Antibody Fv variants against a DUF982 protein

The target was a DUF982 domain-containing protein from the Rhizobium/Agrobacterium group.

Target sequence: MELWDVPIIVAGNEGGVAYTIGDSRAAIDFLLMRWPCALNHSYQTAIYVCGRSIADRNENAAAQEAFIAALSDADIAFDFMPASSQVGQAKA

Starting Fv, numbered sequentially along each chain: VH: QVQLVQSGAEVKKPGSSVKVSCKASGYTFTTDGYHWVRQAPGQGLEWIGVILPPFDITAYNQKFKGRATITADKSTSTAYMELSSLRSEDTAVYYCARHVFKEDSDDDDEIVWGQGTLVTVSS VL: QIQLTQSPSSLSASVGDRVTITCSASSSVKQVYWYQQKPGKAPKAWIYKTSSLRSGVPSRFSGSGSGTDYTLTISSLQPEDFATYYCQQGGTGGGTFGGGTKVEIK

In silico complex, binder last:
Amino acid sequence: MELWDVPIIVAGNEGGVAYTIGDSRAAIDFLLMRWPCALNHSYQTAIYVCGRSIADRNENAAAQEAFIAALSDADIAFDFMPASSQVGQAKA
Amino acid sequence: QVQLVQSGAEVKKPGSSVKVSCKASGYTFTTDGYHWVRQAPGQGLEWIGVILPPFDITAYNQKFKGRATITADKSTSTAYMELSSLRSEDTAVYYCARHVFKEDSDDDDEIVWGQGTLVTVSS
Amino acid sequence: QIQLTQSPSSLSASVGDRVTITCSASSSVKQVYWYQQKPGKAPKAWIYKTSSLRSGVPSRFSGSGSGTDYTLTISSLQPEDFATYYCQQGGTGGGTFGGGTKVEIK
Repeated sequence: MELWDVPIIVAGNEGGVAYTIGDSRAAIDFLLMRWPCALNHSYQTAIYVCGRSIADRNENAAAQEAFIAALSDADIAFDFMPASSQVGQAKA
Repeated sequence: QVQLVQSGAEVKKPGSSVKVSCKASGYTFTTDGYHWVRQAPGQGLEWIGVILPPFDITAYNQKFKGRATITADKSTSTAYMELSSLRSEDTAVYYCARHVFKEDSDDDDEIVWGQGTLVTVSS
Repeated sequence: QIQLTQSPSSLSASVGDRVTITCSASSSVKQVYWYQQKPGKAPKAWIYKTSSLRSGVPSRFSGSGSGTDYTLTISSLQPEDFATYYCQQGGTGGGTFGGGTKVEIK
């Protein structure tokens, strides 16, 4: 499974620790274990697309889009990880 | 109407394994997982783990990693939970549960529980 | 990991009493679900999305709360309300259950 080009930082809760979501498996783990809201169509889509992208890295962009749509529909704050925070990720 | 029917009660010796089944009927979507929860006598509910059958993706409560194995058979709409290296403290009622999305609701769901399977571990 | 603390762990009350039980999360959550469990039975979904009653749940039950603090209230306790009530954070099975509150009728 390939890393996403730019990780997502998801707000965990008020005053809590943010979650870094760097690939589709981390997204699925968040959806299955940490999801704080009711399940809806965008949640179902995120599970399905992220699940497919485990076997097919070409779907990583679609998986991230589906995950972001689920976060947006649930009014869960997120942001893309800033380049300064990614110092240890990419080779120069 | 979605129903979850579990396998019958089991009596096991310490050190052995148990495999509990959970068959779903009346449900056509498979994008939601089969969750497993247990309840020791006089105790609260304890989540064991989940499987997403379309992808065989599992997640476990860390307490059970290495001992619990959750699997599914999509062709029979059945999930299984196997717990190995049984101890007396594993004596509990084991439940499966699923989220069911109602046709008339965009974001409203219901959790349907199986009837429970008593597993007794005694020497 | 988010932990849910229910209080009280048990209570005794008379028929007609107003009963309030609480569910406190270690970090803010969006929703809490409530379950009713009678001895020897599987839990039943009771309240979803913090305040929405499941079909067939009497109107004397209500749920409220936000952030870290959630409540289930029974406005006038009835004999059939003898049960243990659990809260669960979030909508997924990976969510944490509270320890339960046992309601006993005097």

All structures and outcomes here were computed, so each verdict reflects a predicted interface and not a measured affinity.

VH T58Y was predicted to impair binding relative to the starting design. Threonine and tyrosine both hydrogen-bonded to target R25 through the backbone, so the ring added no contact in CDR-H2. Elsewhere VL K30 lost contact with target P36, but the contacts did not clearly explain the result.

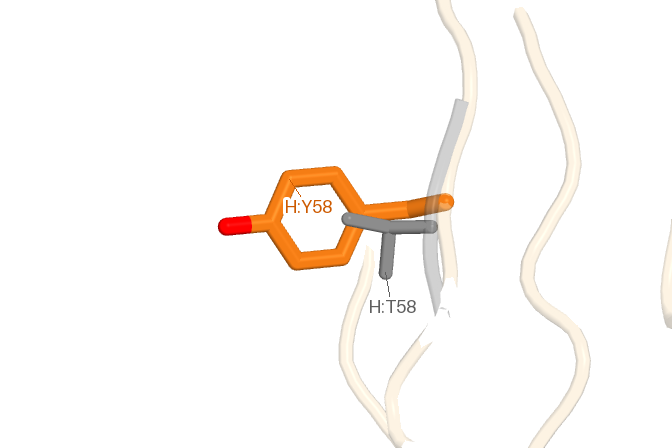
VH T58Y, with the old side chain in gray and the new in orange; target residues, blue in close-ups, were too distant to be drawn here. The close-ups each come from a single predicted structure, whose polar contacts are dashed; the text follows the consensus of the predictions, so the two can differ.

VL G91M left predicted binding essentially unchanged. The CDR-L3 glycine had shared a backbone hydrogen bond with target C37, whereas methionine found no lasting partner. Nearby, a hydrogen bond to the target L32 backbone passed from VL T92 to VL G93, and VL T92 settled against L32, perhaps compensating. The starting design remained the running best.

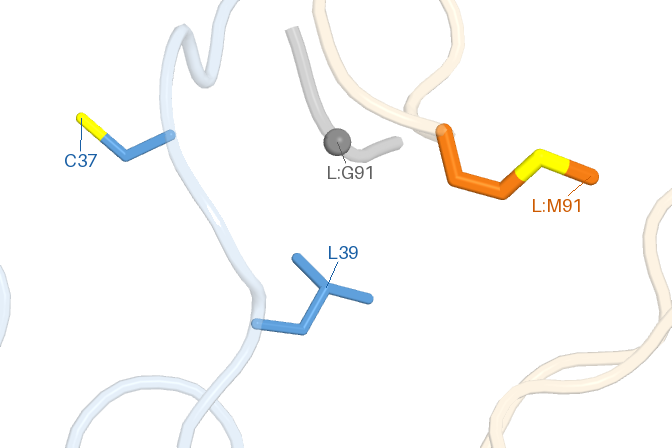
VL G91M beside target C37 and L39.

VH I57D/D107L gave a large predicted loss. VH I57 had rested against target I28 and I54, while VH D107 only grazed target N40. The mutant could not be placed reliably on the target, so its contacts were unknown. Burying a carboxylate among isoleucines would plausibly be costly, although the mutations were not tested separately.

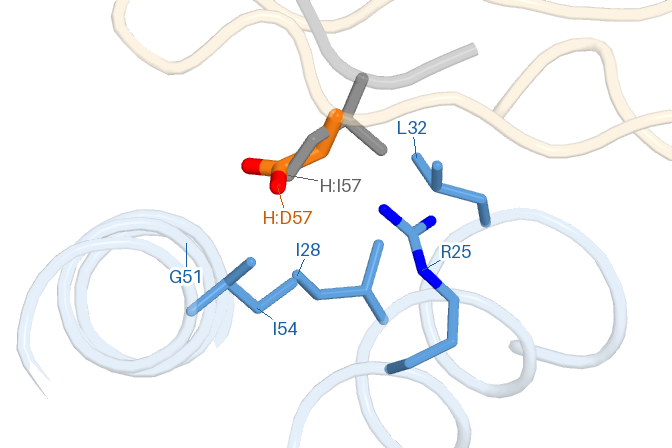
VH I57D with target R25, I28, L32, G51 and I54.

VH G33L/D104S gave a predicted gain and became the running best. Leucine reached target L32 from a CDR-H1 position where glycine had made no stable contact, while VH 104, in CDR-H3, engaged the target in neither form. VH A59 also gained contact with target L32, and VH F101 with target Y43, though the bond from VL G91 to target C37 was lost. Better hydrophobic filling around L32 was a likely explanation, but the gain belonged to the pair.

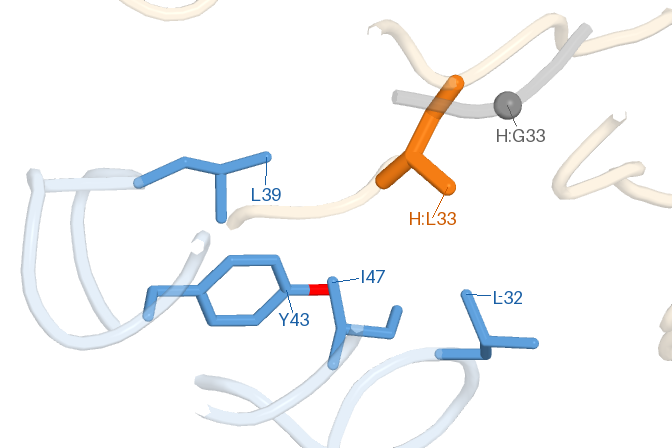
VH G33L with target L32, L39, Y43 and I47.

Combining VH L33Y with VL G94L was predicted to be strongly deleterious. Tyrosine met target L39 instead of L32, and VH F101 exchanged target Y43 for H41. In CDR-L3, leucine lost even the glycine's faint contact with target L32 and M33. Either larger side chain may have fitted poorly around L32.

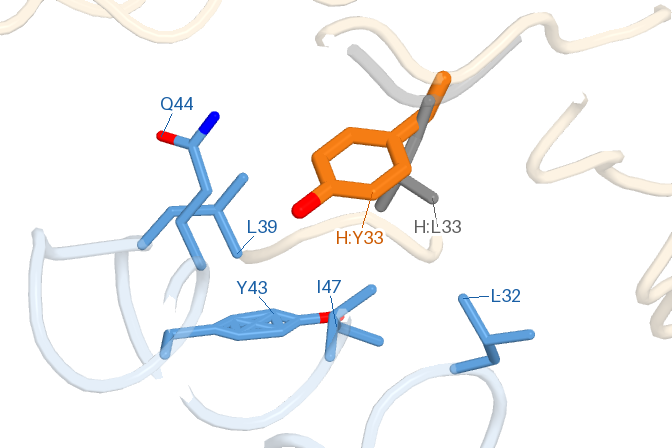
VH L33Y with target L32, L39, Y43, Q44 and I47.

VH F55M/D109E was predicted to be neutral and was not kept. Methionine in CDR-H2 preserved the phenylalanine's contacts with target Y48 and G51, but not R52. In CDR-H3, where aspartate had leaned on target L39, glutamate contacted target A38 and hydrogen-bonded to the L39 backbone. A flexible hydrophobic side chain may have substituted adequately for the ring, or the mutations may have offset each other.

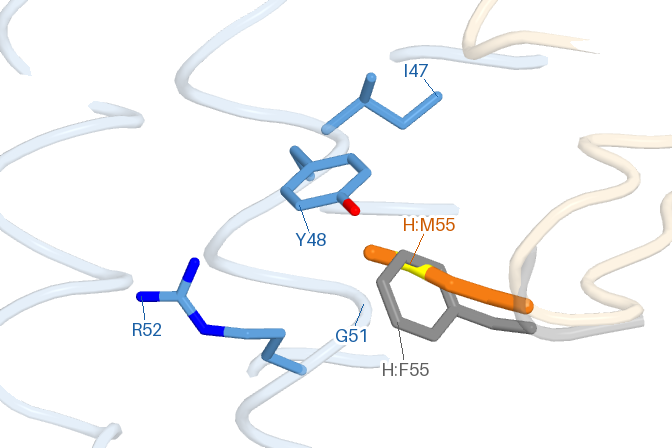
VH F55M beside target I47, Y48, G51 and R52.

Predicted binding was sharply reduced by VH V50K with VL S28M. Lysine kept the CDR-H2 valine's contact with target L32 and added a hydrogen bond to its backbone, but VH T58 lost its bond to target R25. In CDR-L1, methionine lay against target E14, where serine had skimmed N13. The cost of burying a charge beside L32 may have outweighed the added contacts.

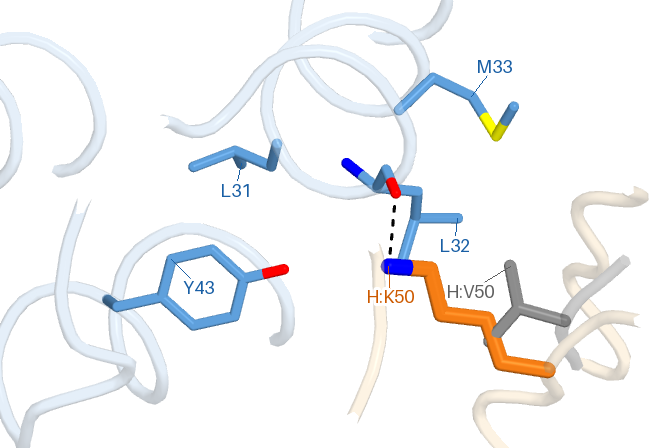
VH V50K with target L31, L32, M33 and Y43.

The mutant carrying VH D107H and VL S28Q showed no appreciable predicted change. VH 107 had no persistent contact as either residue, and glutamine at VL 28 brushed target N13 as serine had. Both positions seemed peripheral, and the running best stayed as it was.

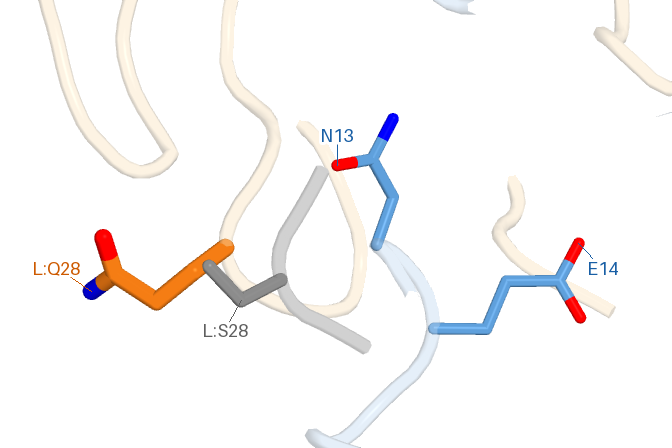
VL S28Q near target N13 and E14.

VH F55T with VL K30Q was predicted to be very harmful. Threonine lost the phenylalanine's contacts with target Y48, G51 and R52, presumably lacking the reach that methionine had retained. Glutamine in CDR-L1 still met target C37, but lost the lysine's contact with P36 and its hydrogen bond to the target D75 backbone. Separate parts of the interface were disturbed at once, and either could have dominated.

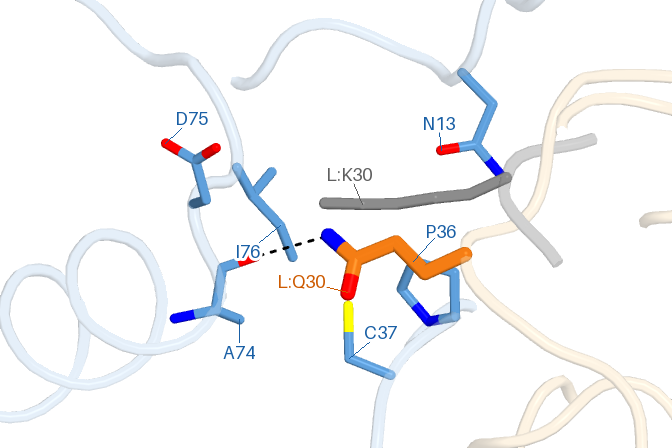
VL K30Q with target residues including P36, C37 and D75.

VH D109A was predicted to improve binding and was carried forward. Aspartate had rested against target L39, whereas alanine formed a backbone-to-backbone hydrogen bond with it. Neighboring VH D108 gained contact with target A38 and a hydrogen bond to the L39 backbone, and VL Q31 reached target C37. A small, uncharged residue apparently let CDR-H3 fit more closely along this target loop.

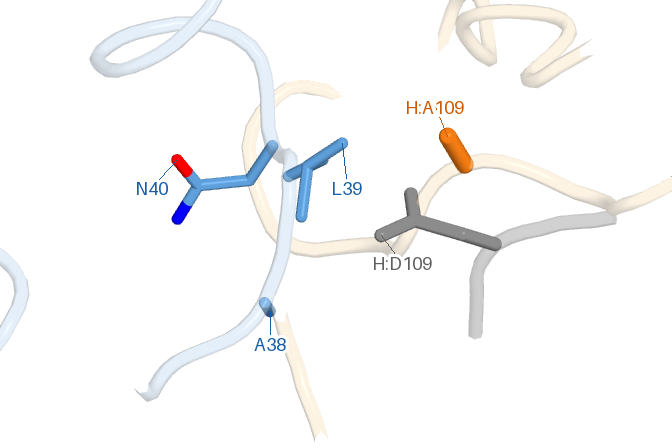
VH D109A beside target A38, L39 and N40.

VL S28T was predicted to be harmless but brought no advantage. In the new running best, serine contacted target E14 and hydrogen-bonded through its backbone to N13. Threonine replaced these with a hydrogen bond to E14, seemingly an even exchange, and was not retained.

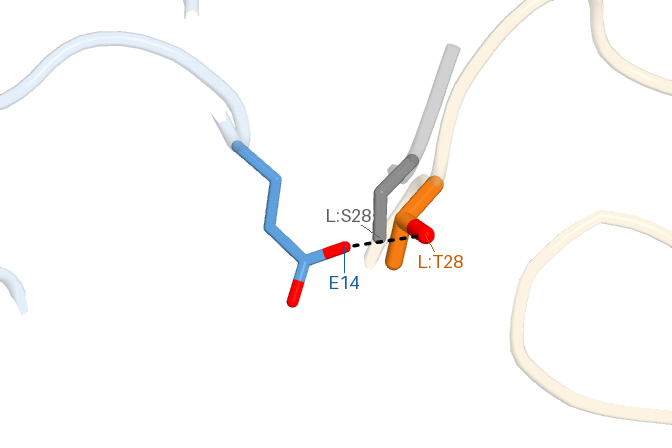
VL S28T beside target E14.

A predicted loss followed VH L33F with VL K49F. At VH 33, phenylalanine kept the leucine's contacts with target L32 and Y43 and added I47. In CDR-L2, phenylalanine met target P36 and C37, where lysine had only grazed A38. However, VH A59 lost target L32, VL Q31 lost C37, and VL T92 lost its hydrogen bond to the target W35 backbone. The rings may have made their contacts at their neighbors' expense.

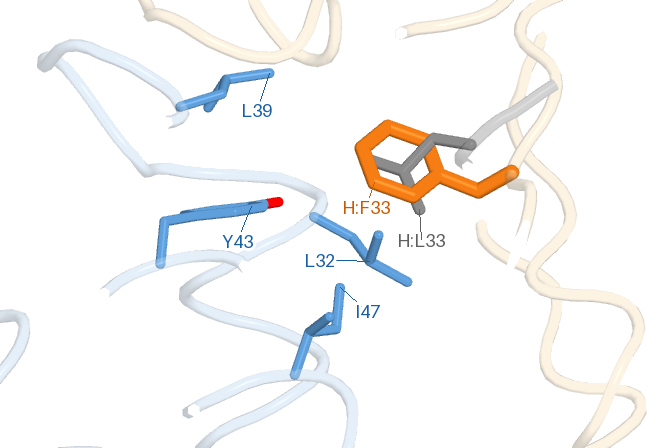
VH L33F with target L32, L39, Y43 and I47.

VH I57V/A109V was predicted to be deleterious. Valine at VH 57 still met target I28, with I54 replacing G51. Valine at VH 109 touched target L39 without the alanine's backbone hydrogen bond, and VH D108 lost its hold on target A38 and L39. This undid much of the arrangement seen with VH D109A, suggesting that a branched side chain suited the loop less well, though VH I57V may also have contributed.

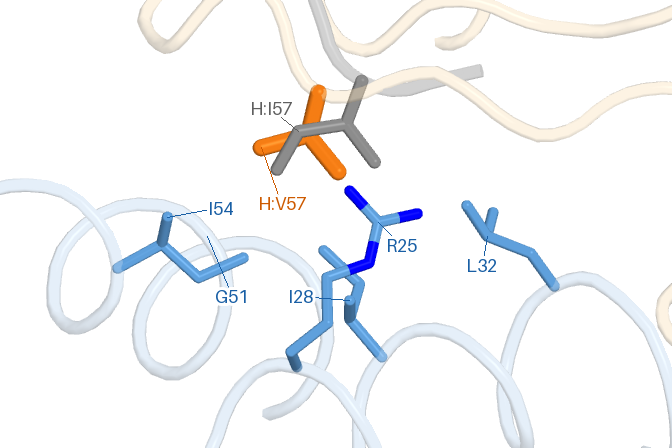
VH I57V with target R25, I28, L32, G51 and I54.

With VH S105N and VL V29Q, predicted binding was about unchanged. Asparagine gave up the serine's marginal contacts with target N40 and H41, and VL 29 stayed at the fringe of target N13. VL Q31 gained a hydrogen bond to the target C37 backbone without evident benefit, and neither mutation was kept.

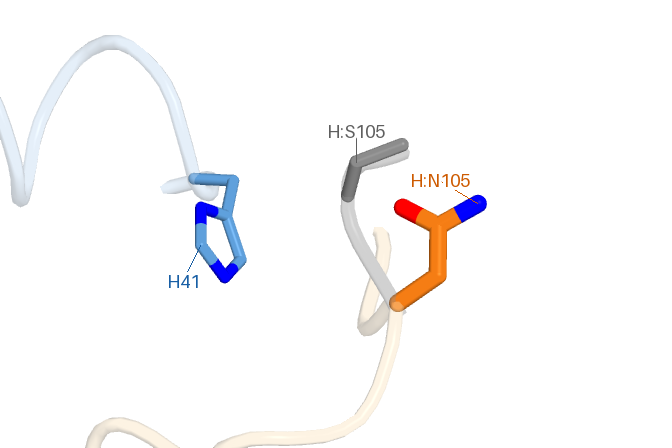
VH S105N near target H41.

VH F101I together with VL Q89Y reduced predicted binding. Isoleucine in CDR-H3 kept target L39 and Q44 but traded the aromatic Y43 for N40. Tyrosine in CDR-L3 made fuller contact with target P36 than glutamine had, while VH D108 lost its bond to target L39 and VL Q31 lost C37. Removal of the VH ring or crowding of the target loop could each have been responsible.

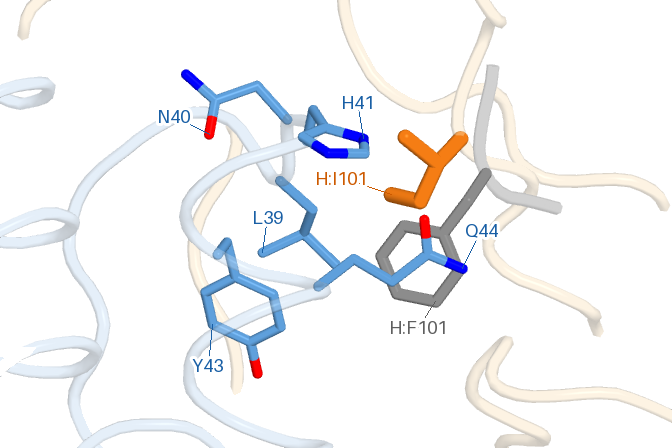
VH F101I with target L39, N40, H41, Y43 and Q44.

VH P54V with VL G94A was predicted to be beneficial, and this mutant became the running best. VH 54, in CDR-H2, had no stable contact before or after. Alanine at VL 94 sat against target M33, which glycine had scarcely reached, although VL T92 lost a hydrogen bond to the target L31 backbone. A methyl group may have fitted where the earlier leucine could not, but replacing proline could also have helped by relaxing CDR-H2.

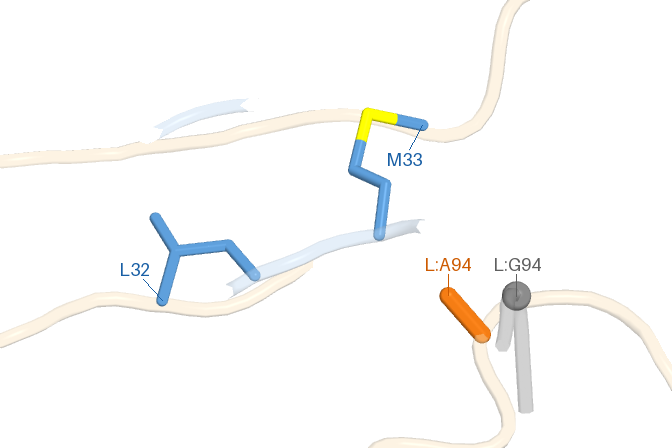
VL G94A beside target L32 and M33.

The pairing of VH F101L and VL G93Y was predicted to be neutral and was not adopted. Phenylalanine had spanned target L39, Y43, Q44 and Y48, whereas leucine retained L39 and hydrogen-bonded through its backbone to Q44. Tyrosine in CDR-L3 lost the glycine's slight contact with target W35. The contacts did not explain this tolerance, but a ring at VH 101 appeared dispensable in this setting.

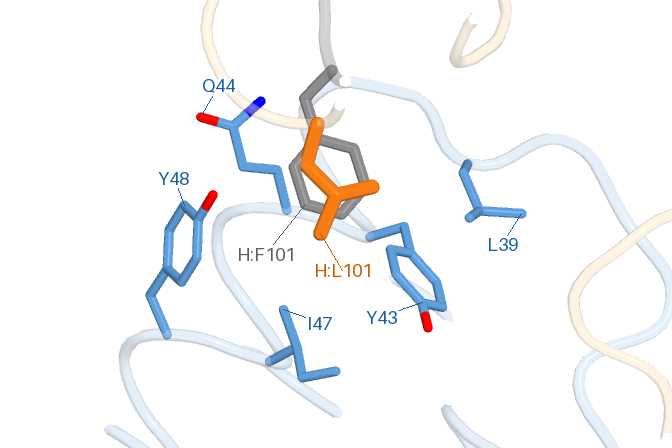
VH F101L with target L39, Y43, Q44, I47 and Y48.

VH K102Q with VL T92N produced neither a predicted gain nor a loss. Glutamine in CDR-H3 lost the backbone hydrogen bond to target Q44. Asparagine kept the threonine's bond to the target L32 backbone and added another to L31, but gave up packing against L32 and L39 and a backbone bond to W35. Framework residue VH W47 also lost target M33. The new bond may have partly compensated, and the running best was unchanged.

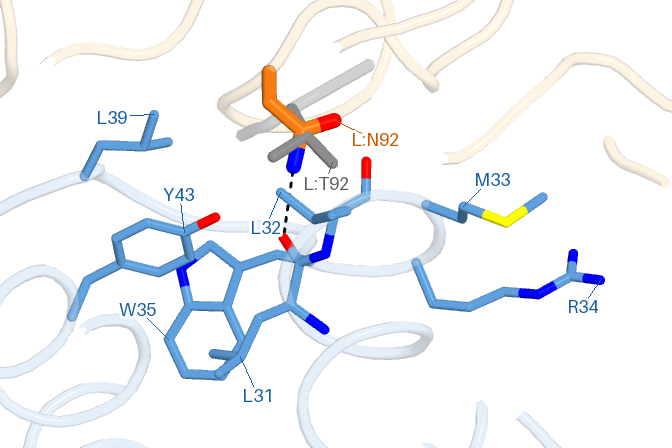
VL T92N with target residues including L31, L32, W35 and L39.

The best design overall carried VH G33L/P54V/D104S/D109A and VL G94A. It showed a large predicted gain over the start, and its interface was modelled with confidence.

Final sequence: VH: QVQLVQSGAEVKKPGSSVKVSCKASGYTFTTDLYHWVRQAPGQGLEWIGVILPVFDITAYNQKFKGRATITADKSTSTAYMELSSLRSEDTAVYYCARHVFKESSDDDAEIVWGQGTLVTVSS VL: QIQLTQSPSSLSASVGDRVTITCSASSSVKQVYWYQQKPGKAPKAWIYKTSSLRSGVPSRFSGSGSGTDYTLTISSLQPEDFATYYCQQGGTGAGTFGGGTKVEIK

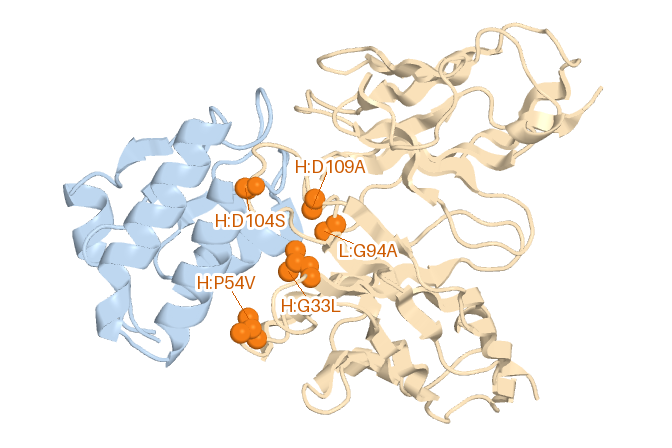
The final complex, with the target in pale blue, the Fv in pale orange and side chains that differ from the start as orange spheres.

The predictions favored hydrophobic cover for target I28, L32 and M33, supplied by VH L33, W47, V50, I57 and A59 and by VL A94. Leucine at VH 33 and alanine at VL 94 each appeared in a favored pair. The target helix bearing Y43 to R52 was met by VH T31, L52, F55 and F101. A sizeable hydrophobic side chain seemed to suit VH 55 and VH 101, with methionine and leucine, respectively, tolerated in place of phenylalanine.

Along the target loop from W35 to L39, the predictions favored a close fit and hydrogen bonds to the backbone, as made by VH D108 and VL T92. The preference for a small residue, alanine, at VH 109 was the only gain isolated by a single mutation. The long lysine at VL 30 linked this loop to the target D75 backbone, while small polar changes at the rim made little predicted difference.

The predictions disfavored charge at VH 50 or VH 57, aromatic rings at VH 33, tyrosine at VH 58, leucine at VL 94, glutamine at VL 30, and beta-branched residues at VH 55, VH 101 or VH 109. Apart from VH T58Y, these cautions came from paired mutations and remained inferences about the individual positions.